A nanobody against CheY from Halobacterium salinarum

A site that mixes exposed hydrocarbon, charged side chains and the edge of a β-strand asks several things of a binder at once. Covering nonpolar surface releases water, but every polar group buried along the way needs a new partner. The chemotaxis protein CheY from Halobacterium salinarum presents such a site, with a strand flanked by helices.

The target sequence is: AKQVLLVDDSEFMRNLLREILEEEFEIADEAENGVEAVEMYKEYDPDLVMMDIVMPIRDGIEATSEIKEFDAGAHIIMCTSIGQEEKMKKAVKAGADGYITKPFQKPSVMDAISDVLTA

The starting nanobody is: QVQLVESGGGMVQPGGSLRLSCAASGFTFPIILMSWVRRAPGKGPEWVSTIYVSSGATSYADSVKGRFTISRDNAKNTLYLQMNSLKPEDTALYYCARTVEESPGYYRIHWGQGTQVTVSS

This is the structural model for those sequences.
């Protein structure tokens, strides 16, 4: 089964993503900040990371950049608030494969994952 | 089939100029923005410049401001990066990227294969 690492400092958001994904994907672990995300990526070698941008200690932009430096082939979908061109630019800066906007809708999340994993 | 192909890289002496091109084909979704990103040896990606499709607005990293110019040719479906006053620290593999909205709430970033720029005596 494909393994997904969930990274978001909000327990509510991680629960929502787990509910969307757990029937079809294995959740490798859950991280609450960018430092944990990088450590867990190295530990679990997940097939995909769902990465929130705004988090304490280390944000998702920095974490994504670090993971891509370590593993250029990493698949990372960033999660962000809707409608901001600045956040779109930041996702490109980090080297992300794509991003989805909050609040999460299952069809959009599943489309994003399918596209990234089959590309 | 979506495709981005960069060209125009090469070796140039400090102070020289290069113009990178990125030809696109197969895109059917609305394009939101286009960008240049570079990877120096052993480093992660570094954003260089972005042009926003709807407004035409451009932005640049501080390290290249005043030296690099992003532009596009819609008729040729091509993105450009004019690089002047090149420095050794500009040495990197340069990628173009396009961000498209594939469905409501989902934005896909498409990456090219990169073109090498080496600034060295």

Residues are numbered sequentially along each chain, without an antibody numbering scheme. All interfaces here are computer models, and all binding effects are predicted from them rather than measured.

The binder's third hypervariable loop, CDR3, forms backbone hydrogen bonds with target Asp97, Tyr99 and Thr101, while binder side chains cover target Met88 and Val92. Each candidate makes one substitution in the incumbent, the best binder so far, and is compared with it.

Relative to the starting design, isoleucine 31 to threonine is predicted to disfavor complex formation. This CDR1 isoleucine has no steady target contact, yet with threonine the binder cannot be placed reliably. The contacts do not explain the loss.

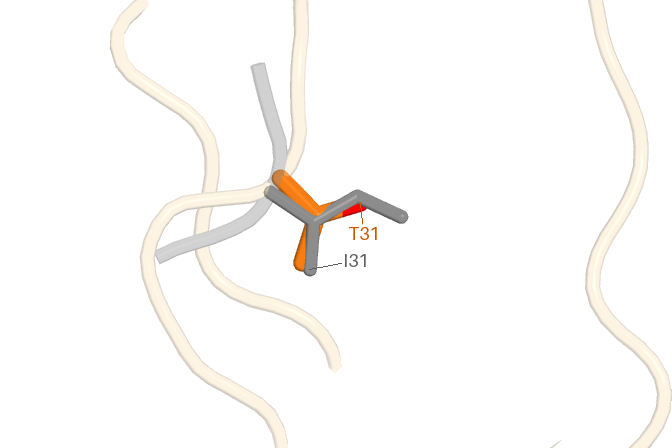
Isoleucine 31 to threonine, with the old side chain gray and the new one orange; target residues, blue in these close-ups, are too distant to appear here. Only one of the repeated predictions is pictured each time, with dashes for its possible hydrogen bonds; the text goes by what most predictions agree on, which may be fewer bonds.

The predicted outcome of isoleucine 109 to histidine is a loss of engagement. Binder Ile109 rests against target Ala91, Val92, Ala96, Asp97 and Gly98, and bonds backbone to backbone with that aspartate. Histidine yields no dependable complex, probably because a polar ring suits this largely nonpolar patch poorly.

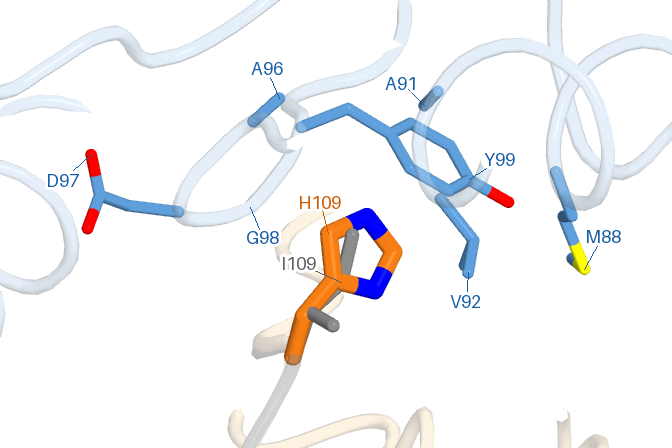
Isoleucine 109 to histidine, among target residues including Ala91, Val92, Ala96 and Asp97.

With serine 59 to tyrosine, predicted binding goes down. The CDR2 serine only grazes target Lys89, and tyrosine leaves the binding geometry uncertain. There may be too little room for a ring.

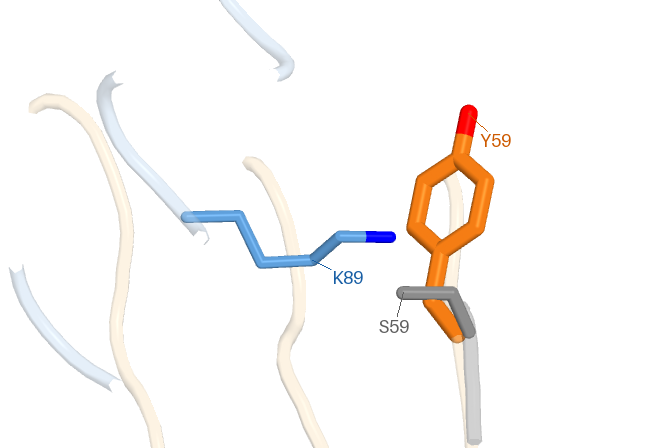
Serine 59 to tyrosine, beside target Lys89.

Against the incumbent, phenylalanine 29 to aspartate seems to leave modelled complex formation unaffected. Neither residue holds a target contact. Elsewhere, gains at target Glu69 and Asp115 accompany lost packing at target Met88 and Thr101. The starting design remains the incumbent.

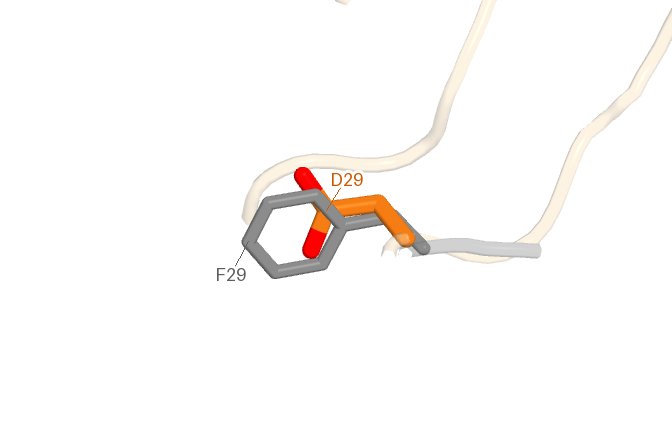
Phenylalanine 29 to aspartate, with no target residue near enough to draw.

The computed outcome of threonine 99 to leucine is an improvement. Binder Thr99 only brushes target Val92 and Tyr99, whereas leucine packs against target Met88 and Val92. Binder Leu33 also gains contact with target Lys89, and binder Arg108 with target Asp115. Replacing a hydroxyl-bearing side chain with pure hydrocarbon plausibly suits the oily surface. This candidate becomes the incumbent.

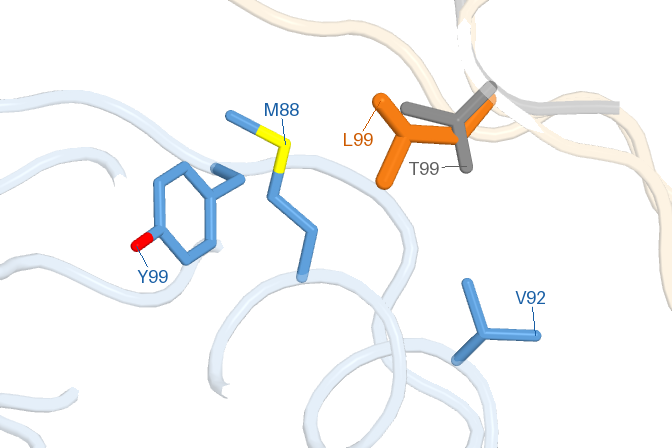
Threonine 99 to leucine, with target Met88, Val92 and Tyr99.

With proline 104 to glycine, predicted binding stays put. In the incumbent this proline has no lasting target contact, and glycine just reaches target Ser108. A new hydrogen bond from binder Arg108 to the backbone of target Asp115 brings no clear benefit, so proline stays.

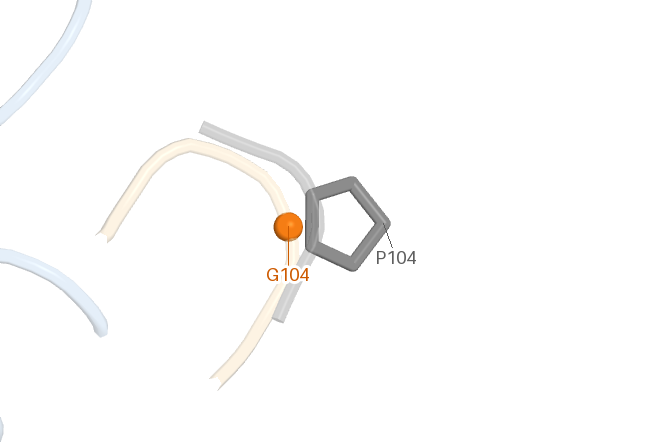
Proline 104 to glycine, with no target residue in view.

Relative to the incumbent, which now carries Leu99, isoleucine 109 to histidine is predicted to disfavor complex formation strongly. The isoleucine lies against target Ala91, Val92, Ala96 and Asp97, and histidine again gives no trustworthy arrangement. The leucine apparently does not make this packing dispensable.

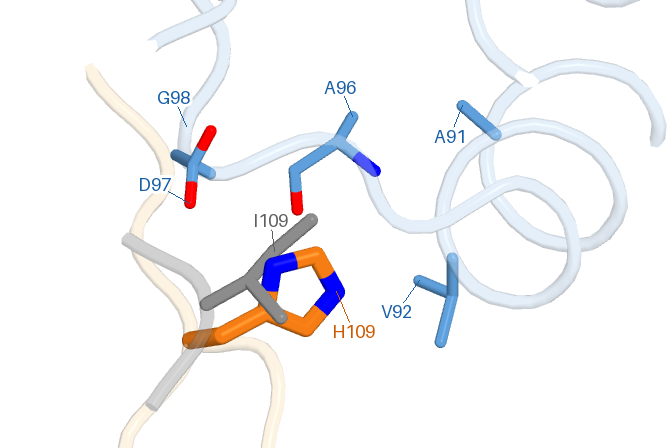
Isoleucine 109 to histidine, with target Ala91, Val92, Ala96, Asp97 and Gly98.

On the same incumbent, the predicted outcome of isoleucine 31 to threonine is a loss. Neither residue steadily touches the target, but nearby binder Leu33 loses its packing against target Met88 and Lys89. A hydrogen bond from binder Tyr52 to the backbone of target Glu85 and a salt bridge from binder Arg108 to target Asp115 do not compensate. The isoleucine may help to shape CDR1.

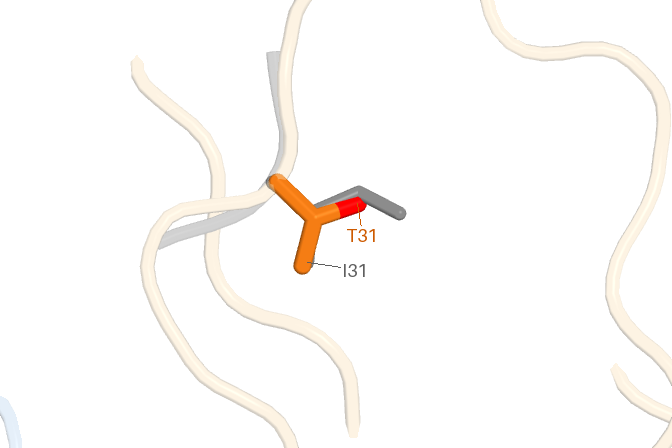
Isoleucine 31 to threonine, with no target residue close by.

With serine 35 to tryptophan, expected binding drops sharply. The serine lightly touches target Val92, and tryptophan leaves no well-defined complex. The bulky indole probably obstructs the approach of the target helix.

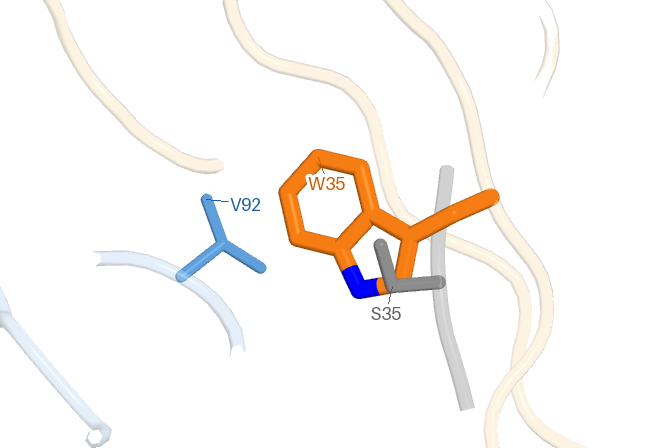
Serine 35 to tryptophan, beside target Val92.

Compared with the incumbent, leucine 99 to tryptophan is predicted to hinder complex formation greatly. Leucine fits against target Met88 and Val92, while the tryptophan variant cannot be positioned with confidence. Nonpolar character appears to help here only within a size limit, and leucine is retained.

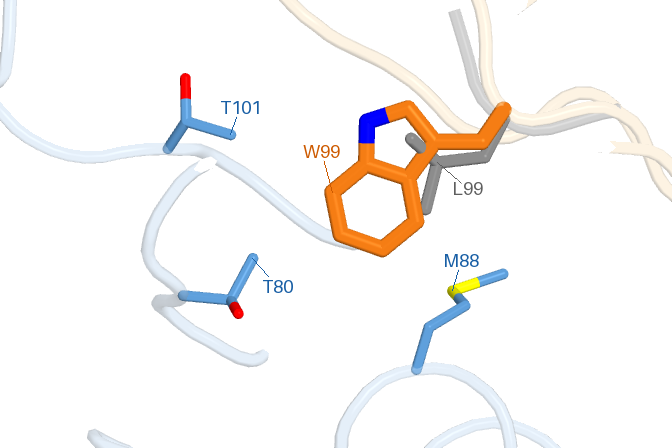
Leucine 99 to tryptophan, with the old binder overlaid on the new pose near target Thr80, Met88 and Thr101.

The computed outcome of glutamate 102 to lysine is a large improvement. Glutamate puts a negative charge near target Asp115, whereas lysine forms a salt bridge with it. Binder Arg108 also trades its packing on that aspartate for a salt bridge, bonds to the backbone of target Asp97 and meets target Val116. Turning repulsion into attraction is the likely cause of the gain, and this candidate becomes the incumbent.

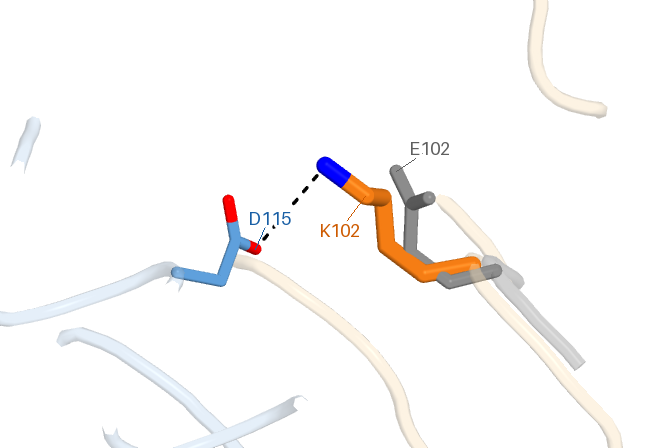
Glutamate 102 to lysine, beside target Asp115.

With proline 104 to serine, modelled binding holds level. Neither side chain keeps a target contact. Binder Tyr106 gains packing with target Ile100, while binder Thr50 loses it with target Lys89. The position appears tolerant of small residues, and proline stays.

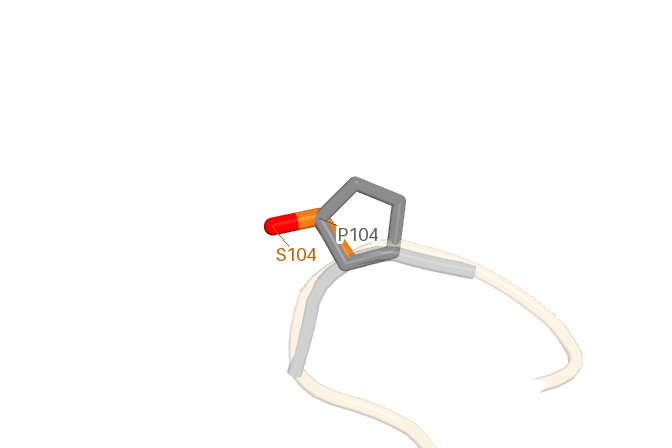
Proline 104 to serine, with no target residue within drawing range.

Relative to the incumbent, lysine 102 to arginine is predicted to disfavor complex formation. Both form the salt bridge with target Asp115, so charge alone cannot explain the difference. Binder Tyr106 gains contact with target Ile100, but binder Leu99 parts from target Val92. The broader guanidinium group may shift the loop, and lysine is kept.

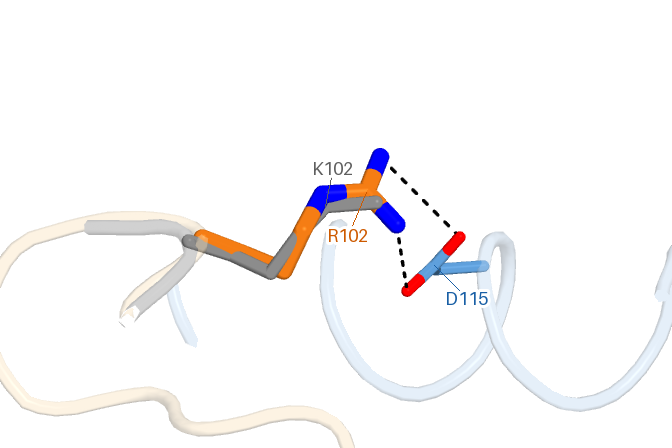
Lysine 102 to arginine, beside target Asp115.

The predicted outcome of glycine 105 to valine is an improvement in engagement. Both residues make the same backbone hydrogen bond with target Thr101, and the only added contact is between binder framework Pro45 and target Lys68. Local contacts therefore say little, although valine's preference for extended conformations may steady the pairing with the target strand. Valine is carried forward.

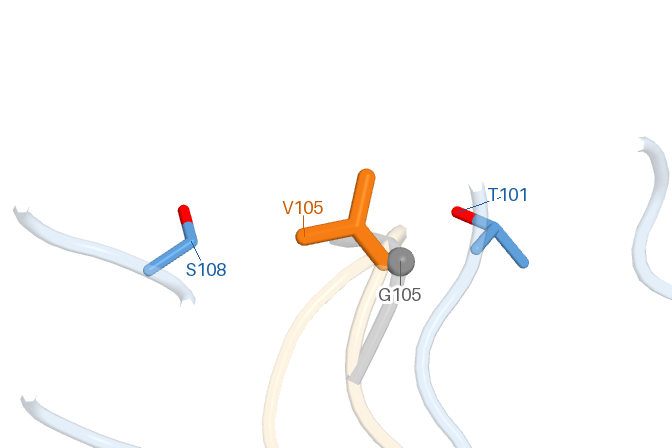
Glycine 105 to valine, with target Thr101 and Ser108.

With alanine 97 to valine, computed binding is about the same. Valine packs against target Val92, which alanine only skims, but binder Leu99 and Trp111 lose their hold on that residue, and binder Pro45 leaves target Lys68. Contact seems merely redistributed, and alanine remains.

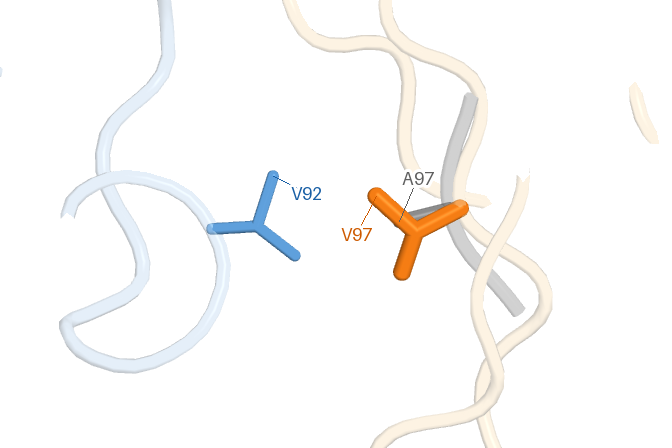
Alanine 97 to valine, beside target Val92.

Against the incumbent, leucine 99 to valine seems to leave predicted complex formation unaffected. The shorter side chain scarcely reaches target Met88 and Val92. Binder Pro45 moves from target Lys68 to Ser65, and hydrogen bonds to target Lys68 and Lys89 lapse. The tie suggests that modest size and nonpolar character matter more here than close packing. Leucine stays.

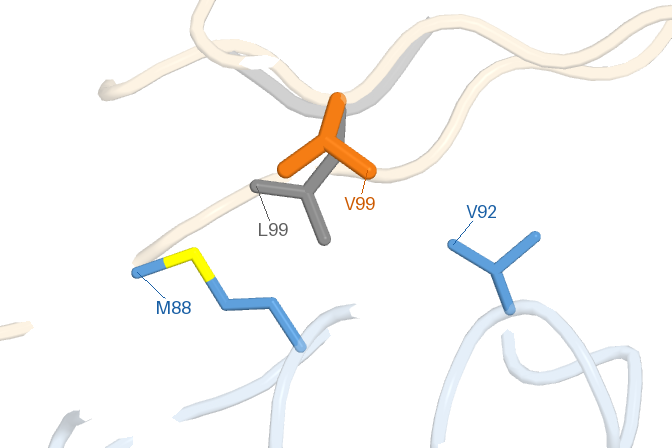
Leucine 99 to valine, with target Met88 and Val92.

The best design overall combines threonine 99 to leucine, glutamate 102 to lysine and glycine 105 to valine. Its interface is modelled with confidence, and it is predicted to bind far better than the start.

Its sequence is: QVQLVESGGGMVQPGGSLRLSCAASGFTFPIILMSWVRRAPGKGPEWVSTIYVSSGATSYADSVKGRFTISRDNAKNTLYLQMNSLKPEDTALYYCARLVEKSPVYYRIHWGQGTQVTVSS

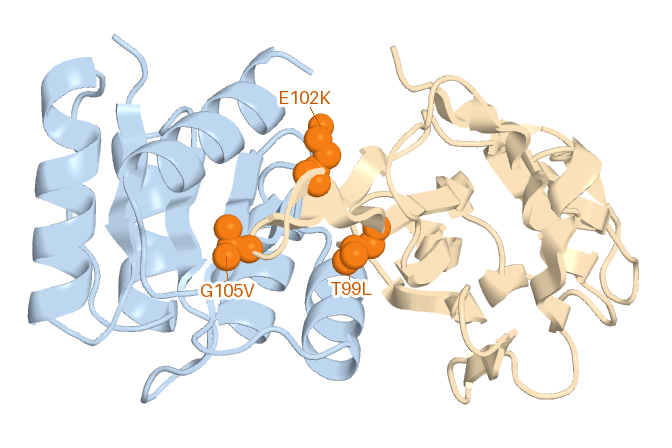
The whole final complex, with the target pale blue, the binder pale orange and the side chains that differ from the start as orange spheres.

The predictions favor a binder whose CDR3 pairs with the target backbone, joining binder Val105, Tyr107 and Ile109 to target Thr101, Tyr99 and Asp97 respectively, with valine preferred to glycine at the first of these positions. Over the nonpolar surface around target Met88 and Val92, they favor isoleucine at binder position 109 and leucine or valine at 99, alongside binder Leu33, Tyr107 and Trp111. Near target Asp115, they favor lysine at binder position 102 over both glutamate and arginine, accompanied by binder Tyr106 and Arg108.

On the binder, the predictions argue against large aromatic residues at 35, 59 and 99, histidine at 109, and threonine at 31, even though that position makes no steady contact. Positions 29, 97 and 104 tolerate the substitutions tried but gain nothing from them.